# Fitting a minibinder to the loops of a YceI-like protein

How does a small protein hold on to a surface where oily side chains sit right beside charged ones? That was the problem posed by a lipid/polyisoprenoid-binding YceI-like domain-containing protein from Acidobacteriota. Its loops and strands offered phenylalanine, proline and isoleucine to bury, mixed with polar groups that give up their water only at a cost.

Target sequence: MNLAGTWNLEVATPFGKHPATLVFEGTGDALNGHITSRLGDAQLGDLSVSDDGFNASVSLDFQGKPYDAAIAGRVDDDQIDGTIKVKHPIAPTIKYTGTRASQ

Starting binder, 77 residues: GKFVEFPFEFKGVEEPSPKEVRESMEFVLAFILAELGDEFSKEVIERALNEKKNELLRKLKAGEKVTKGFIFLNSNQ

Modelled complex:
């Protein structure tokens, strides 16, 4: 399974579906990731890669306030699906799907 | 007008404290403003969240269950 590259995501919230871009760069222990959306850019932290996906942390900015979240994904060829879970008792689990961008 | 509902649940707790209710409504306000701030006025969103906060706090004082619910936004509110 190869994460590297650009992934075009569709993120589903209670208010609709929104595009986002997930980019993984580098190799091995130097692999890093970031998300770009209309809400801004965020770097992934604590990136852990498994045989079929990844888990990471991300800090999301809502109205100038940071909220920690866990992002996870499963990869099957050029398809990805996963979740974003803001670390707050009331936060909904946000689901996403996506495809690898043409390179 | 526009109508949107936001379902919520206090995950991992049987009953939220008053502090958790206040902090959670702050989060939901920030989240909804980020997602819907171009579609609903800030005043409409703030009023809806403040009203829900007060409702949940009243229910907690009365011993009623507050583990889940909905927040409703209507452009005609």
């Amino acid at each position: 399974m190869n994460l590297a590259g650009t992934w075009n995501l569709e993120v589903a919230t209670p208010f609709g579906k929104h595009p986002a871009t997930l980019v993984f760069e580098g190799t091995g222990d130097a692999l890093n990731g970031h998300i770009t959306s209309r809400l801004g850019d965020a770097q992934l932290g604590d990136l852990s890669v498994s045989d079929d996906g990844f888990n990471a942390s991300v800090s999301l900015d809502f109205q100038g306030k940071p909220y920690d979240a866990a992002i996870a994904g499963r990869v099957d060829d050029d398809q990805i699906d996963g979740t974003i879970k803001v670390k707050h008792p009331i936060a909904p689990t946000i689901k996403y799907t996506g495809t690898r961008a043409s390179q | 007008g526009k109508f949107v509902e936001f379902p919520f649940e206090f995950k991992g707790v049987e009953e939220p404290s008053p502090k958790e209710v206040r902090e959670s409504m702050e989060f939901v306000l920030a989240f909804i403003l980020a997602e819907l701030g171009d579609e609903f006025s800030k005043e409409v969103i703030e009023r809806a969240l403040n009203e829900k906060k007060n409702e949940l706090l009243r229910k907690l004082k009365a011993g009623e269950k507050v583990t889940k619910g909905f927040i409703f936004l209507n452009s005609n509110q």

The structures and outcomes described here were computed with a structural model, so they are plausible predictions that no measurement has verified.

At the start, the binder's first strand, the following loop and its first helix lay against the target's loops around F15 and I90, and the helix also covered a patch around target F62. Each step made one or two swaps in the baseline, meaning the best binder so far.

## The binder's loop and the middle of its helix

The first step was K11L, in the binder's loop. K11 had formed a backbone-to-backbone hydrogen bond with target P89 and also bonded to the backbone of target A91. The swap yielded a binder predicted to grip far less firmly than the baseline, and it could not be placed reliably on the target. Leucine's side chain cannot donate a hydrogen bond, which may have loosened the pairing of the loops. K11 stayed.

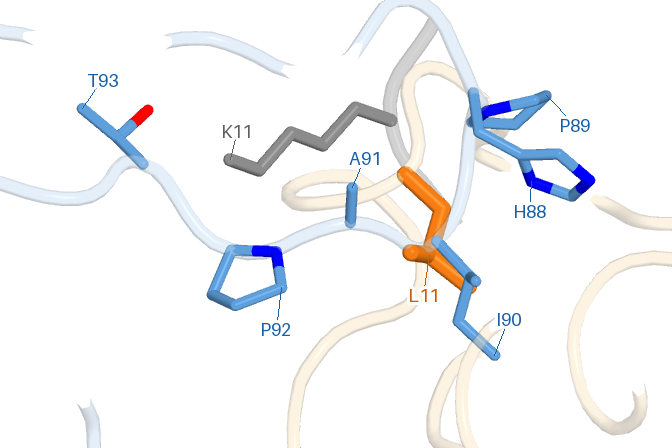
K11L laid onto the earlier design's pose near target P89, I90 and A91, with the old side chain gray, the new one orange and target residues blue. The close-ups each come from a single predicted structure, whose polar contacts are dashed; the discussion ignores those that don't recur across predictions.

A30M replaced a small helix residue that rested against target F62 and Q63. Under this swap, predicted binding was essentially unaffected. Methionine reached farther, to target K65 and Y67, but extra nonpolar contact with this partly polar patch apparently added little, and the swap was set aside.

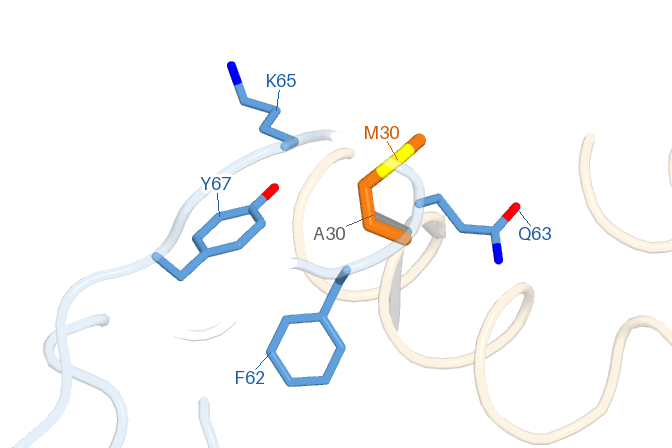
A30M beside target F62, Q63, K65 and Y67.

A30D changed the same alanine, next to target F62 and Q63. Against the baseline, the computed result was better. Aspartate touched the same residues as methionine had, but added a salt bridge to target K65 and a hydrogen bond to target Y67. Those polar partnerships probably made the difference, and D30 joined the baseline.

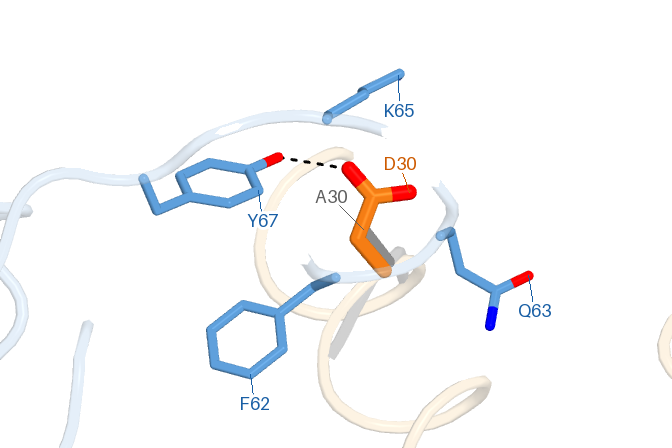
A30D beside target F62, Q63, K65 and Y67.

Next door, F31Y added a hydroxyl to a ring that lay against target P14, F15, F62 and P92. The resulting binder was predicted to hold more firmly than the baseline. Tyrosine kept only the F15 and F62 contacts, and binder E35 stopped packing against target H18, so the contacts did not explain the gain. Y31 was carried forward.

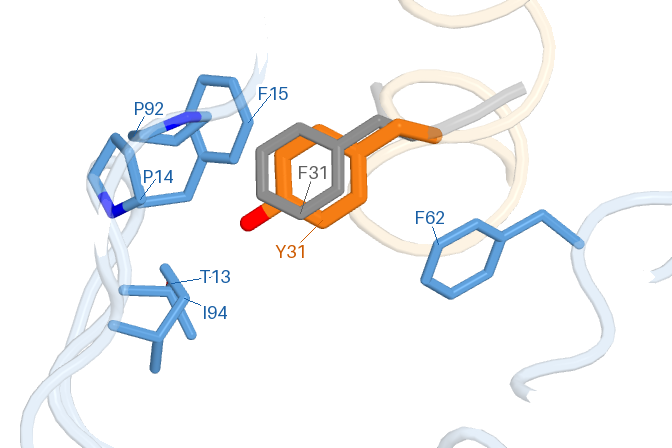
F31Y among target P14, F15, F62 and P92.

## Around the target's I90 and F15 loops

K11A+S24A trimmed both the lysine that bonded to target P89 and A91 and a helix serine that touched target I90. With this pair, modelled binding was worse. A24 still met I90 and A11 kept the backbone bond to P89, but the bond to A91 disappeared. That loss was a plausible cause, consistent with K11L, although the serine swap may have contributed. Neither was kept.

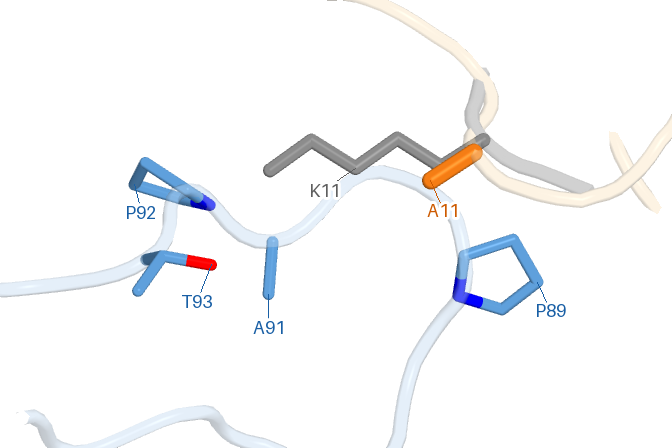
K11A near target P89, A91, P92 and T93.

V28L enlarged another helix residue in contact with target I90. The prediction came out about level with the baseline. Leucine touched I90 and found no new partner, suggesting that either aliphatic side chain could do the job. The baseline retained valine.

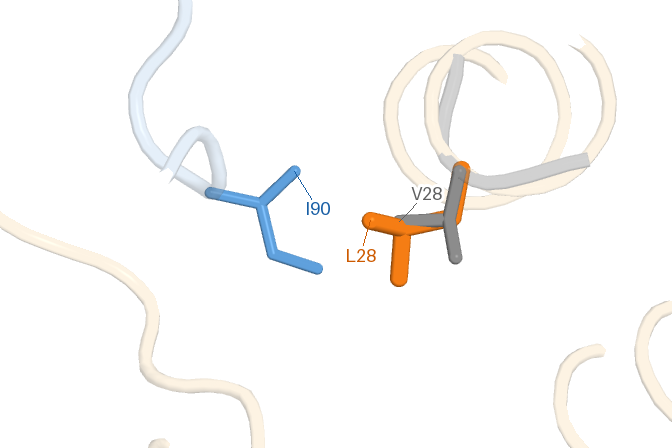
V28L next to target I90.

On the binder's first strand, F6V replaced a ring that covered target P14 and F15. This gave a binder with a far weaker predicted grip than the baseline. Valine reached only F15, and binder I32 lost its own contact with that residue. The large ring probably both covered the target loop and helped organize the side chains around it, so F6 remained.

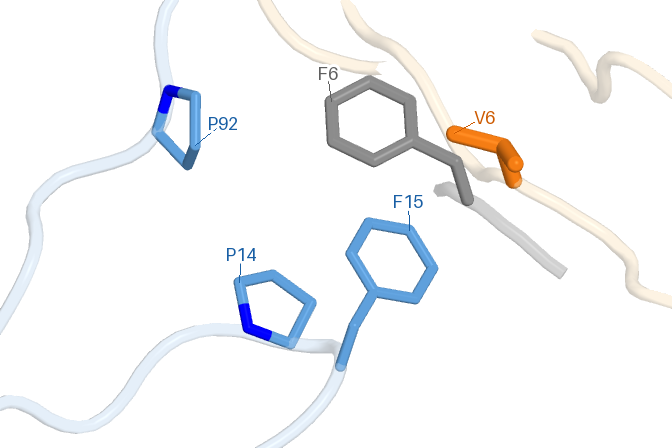
F6V near target P14, F15 and P92.

K2R altered a loop residue near the binder's N-terminus that had no lasting contact with the target. Under K2R, binding was expected to be about the same. Arginine found no steady partner either, as seemed natural for a like-charged swap away from the interface. A hydrogen bond appeared between binder K11 and target T93 without evident benefit, and the baseline was unchanged.

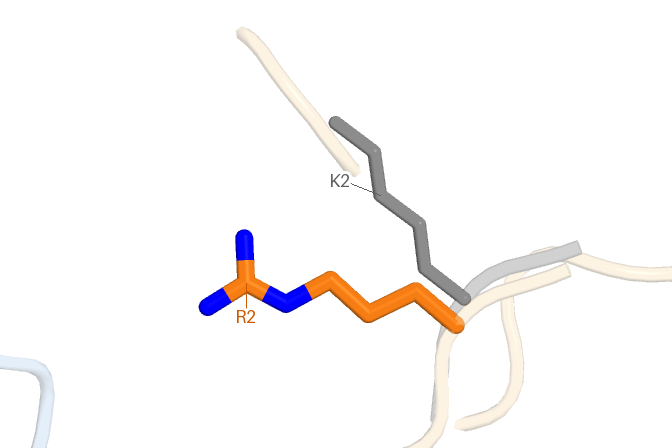
K2R, with no target residue close enough to be drawn.

F10I+E26R combined a swap at a loop phenylalanine lying on target I90 with a charge reversal at a helix glutamate that only grazed target K65 and Y67. In the computed comparison, variant and baseline were roughly equivalent. I10 still touched I90, while R26 just brushed Y67.

Elsewhere, binder P7 met target P14, and binder E9 formed hydrogen bonds with target A91 and T93. Meanwhile, binder K11 lost its bond to A91, and binder F27 and L28's counterpart in this design, V28, came away from I90. Gains and losses may have cancelled, and neither swap was adopted.

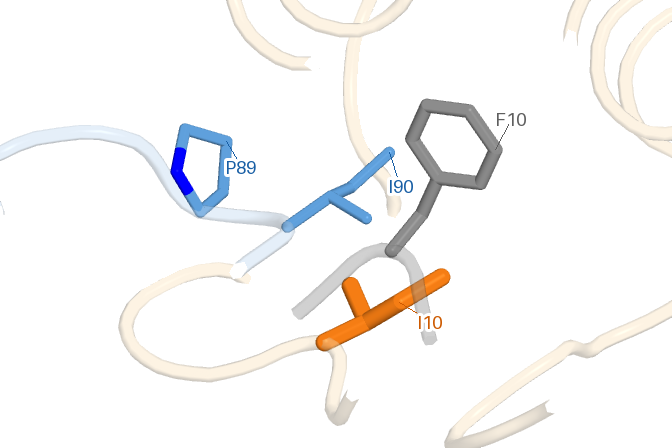
F10I beside target P89 and I90.

## Along the binder's helix

V28L+D30P changed the valine on target I90 together with the aspartate that bonded to target K65 and Y67 and leaned on F62 and Q63. The pair produced a binder predicted to hold far less firmly than the baseline, and it was dropped. L28 still met I90, and P30 touched F62, Q63 and Y67, but the salt bridge and hydrogen bond were gone.

Binder Y31 and I32 also left target F15, and binder F6 left target P14, although Y31 picked up target P92 and binder A34 reached target L39. Since V28L alone had been neutral, proline was the likely cause. It carries no charge and lacks the backbone NH that a helix uses for hydrogen bonding.

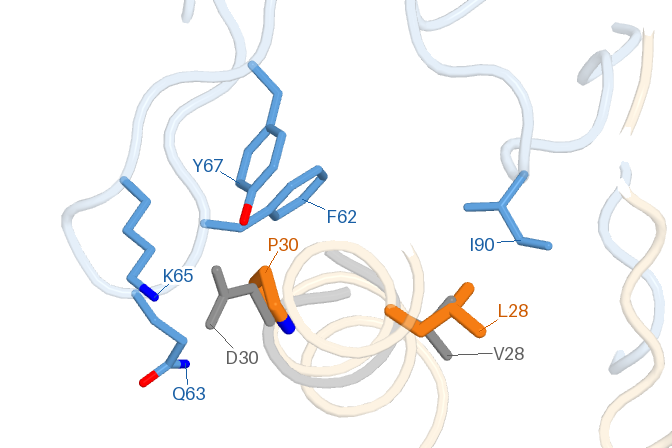
V28L+D30P with target F62, Q63, K65, Y67 and I90.

D30E lengthened that same aspartate, the partner of target K65 and Y67, by one carbon. Under this swap, predicted binding was worse. Glutamate kept the hydrogen bond to Y67 and touched target Q63 and K65, but lost the salt bridge and the contact with target F62. The charge apparently had to sit at the distance that aspartate provided, and D30 stayed.

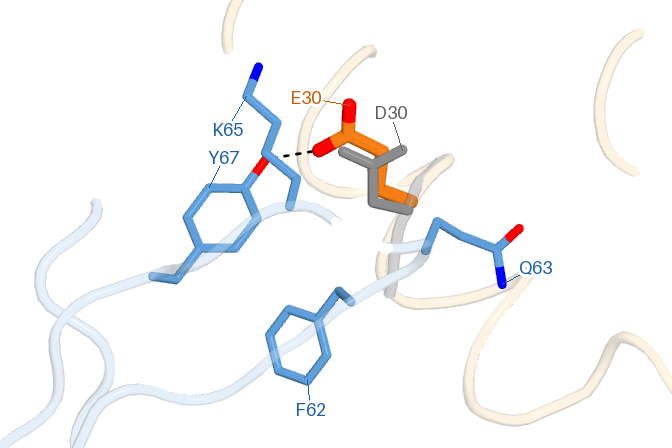
D30E beside target F62, Q63, K65 and Y67.

Earlier in the helix, E20L replaced a glutamate that had no consistent target partner. Set against the baseline, the prediction was better. Leucine settled against target P89, and binder Y31 gained contact with target P92. A nonpolar side chain suits the hydrocarbon face of a proline ring, so the swap probably extended the buried surface. L20 entered the baseline alongside D30 and Y31.

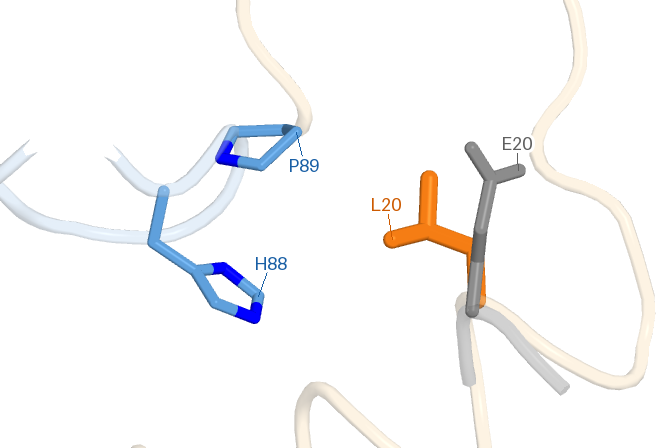
E20L near target H88 and P89.

L33Y put an aromatic ring where a helix leucine had rested on target Q63. The modelled grip was less firm than the baseline's. Tyrosine still touched Q63 but formed no hydrogen bond with it, and binder Y31 lost target P92. The bulkier ring may have nudged the helix without adding anything useful, so L33 was retained.

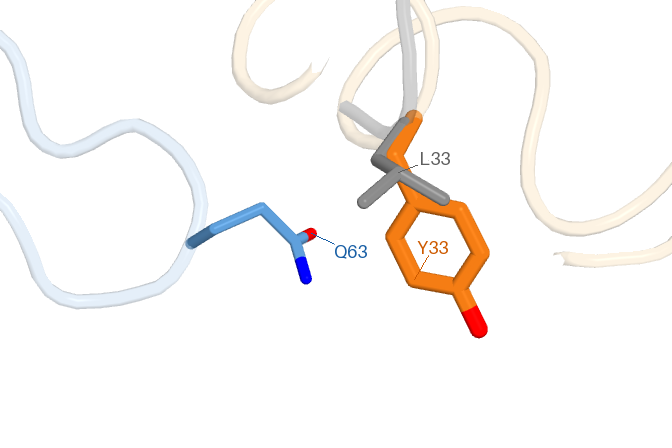
L33Y next to target Q63.

## The side chains facing target I90 and F15

V28L was then tried in the baseline containing L20, where valine still touched target I90. With the swap, computed binding was essentially unchanged. Leucine once more simply took over the I90 contact, its extra carbon seemingly tolerated but unrewarded, and the baseline stood.

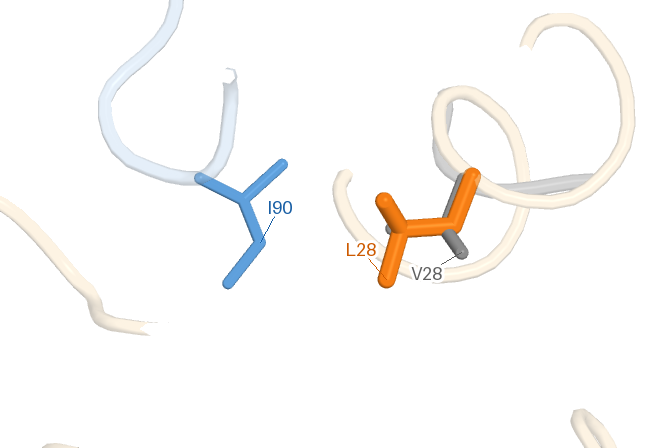
V28L beside target I90.

F10E placed an acid in the binder's loop, where phenylalanine had lain against target I90. Relative to the baseline, the predicted result was far worse, and no dependable bound arrangement emerged. Isoleucine had been tolerated here in the company of E26R, so the likely trouble was pressing a charge against an oily side chain, more than losing the ring itself. F10 stayed.

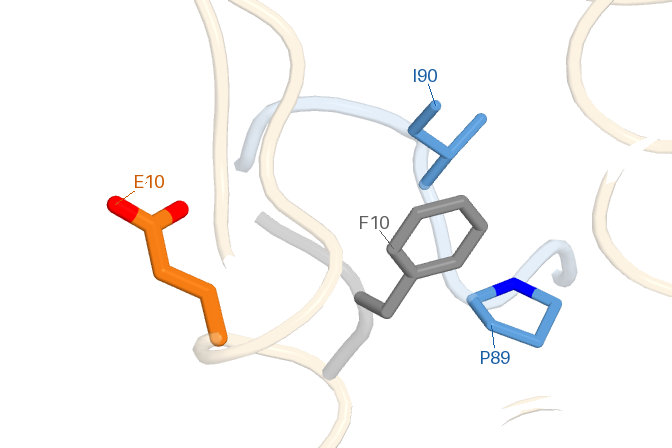
F10E laid onto the earlier design's pose, near target P89 and I90.

I32T exchanged a helix isoleucine on target F15 for a smaller, more polar residue. It yielded a binder expected to grip less firmly than the baseline. Threonine only skimmed F15, and binder Y31 lost its contact with target P92. Thinner nonpolar cover over F15 probably accounted for the decline, and the swap was discarded.

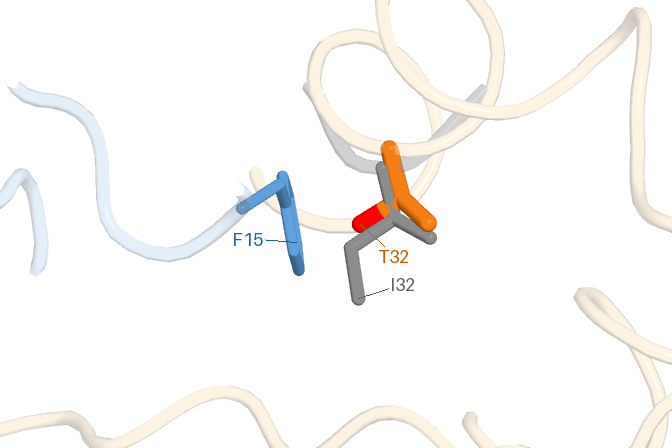
I32T next to target F15.

V28L+I32F enlarged both the valine on target I90 and the isoleucine on target F15. Under the pair, predicted binding was better, and both swaps were kept. The partners were unchanged, with L28 on I90 and F32 on F15. Because V28L alone had made little difference to this same baseline, the gain probably came from F32, perhaps through ring-to-ring packing. I32F was never tried alone, however, so it may have needed L28 beside it.

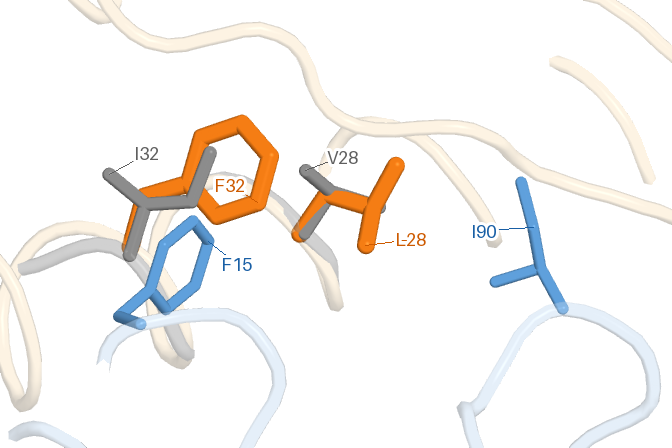
V28L+I32F with target I90 and F15.

## What this target wants from a binder

The best design overall carried E20L+V28L+A30D+F31Y+I32F. It was predicted to bind far better than the start, and its interface was modelled with confidence.

Final binder: GKFVEFPFEFKGVEEPSPKLVRESMEFLLDYFLAELGDEFSKEVIERALNEKKNELLRKLKAGEKVTKGFIFLNSNQ

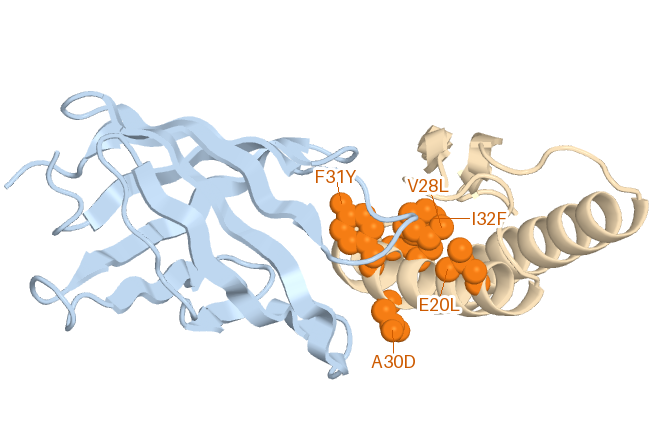
The whole final complex, with the target pale blue, the binder pale orange and the side chains that differ from the start as orange spheres.

The predictions favored generous nonpolar cover for the target's loops. Around target F15, that meant aromatic rings at binder positions 6, 31 and 32, with tyrosine preferred to phenylalanine at 31. Around target P89 and I90, it meant a hydrophobic residue at binder position 10, leucine at 20, and valine or leucine at 28. Binder F27 spanned the surface from target F62 to I90, though it was never varied.

The favored polar residues had specific partners. Lysine at binder position 11 bonded to the target's loop backbone, and aspartate at 30 paired with target K65 and Y67. Binder E35, also untested, formed a salt bridge with target R38 and hydrogen bonds with target T13 and H18.

The predictions argued against shrinking the binder's side chains at 6 or 32, putting an acid at 10, replacing K11 with a nonpolar residue, or placing tyrosine at 33. At position 30 they disfavored proline and even glutamate, which suggested that a side chain's reach mattered there as well as its charge.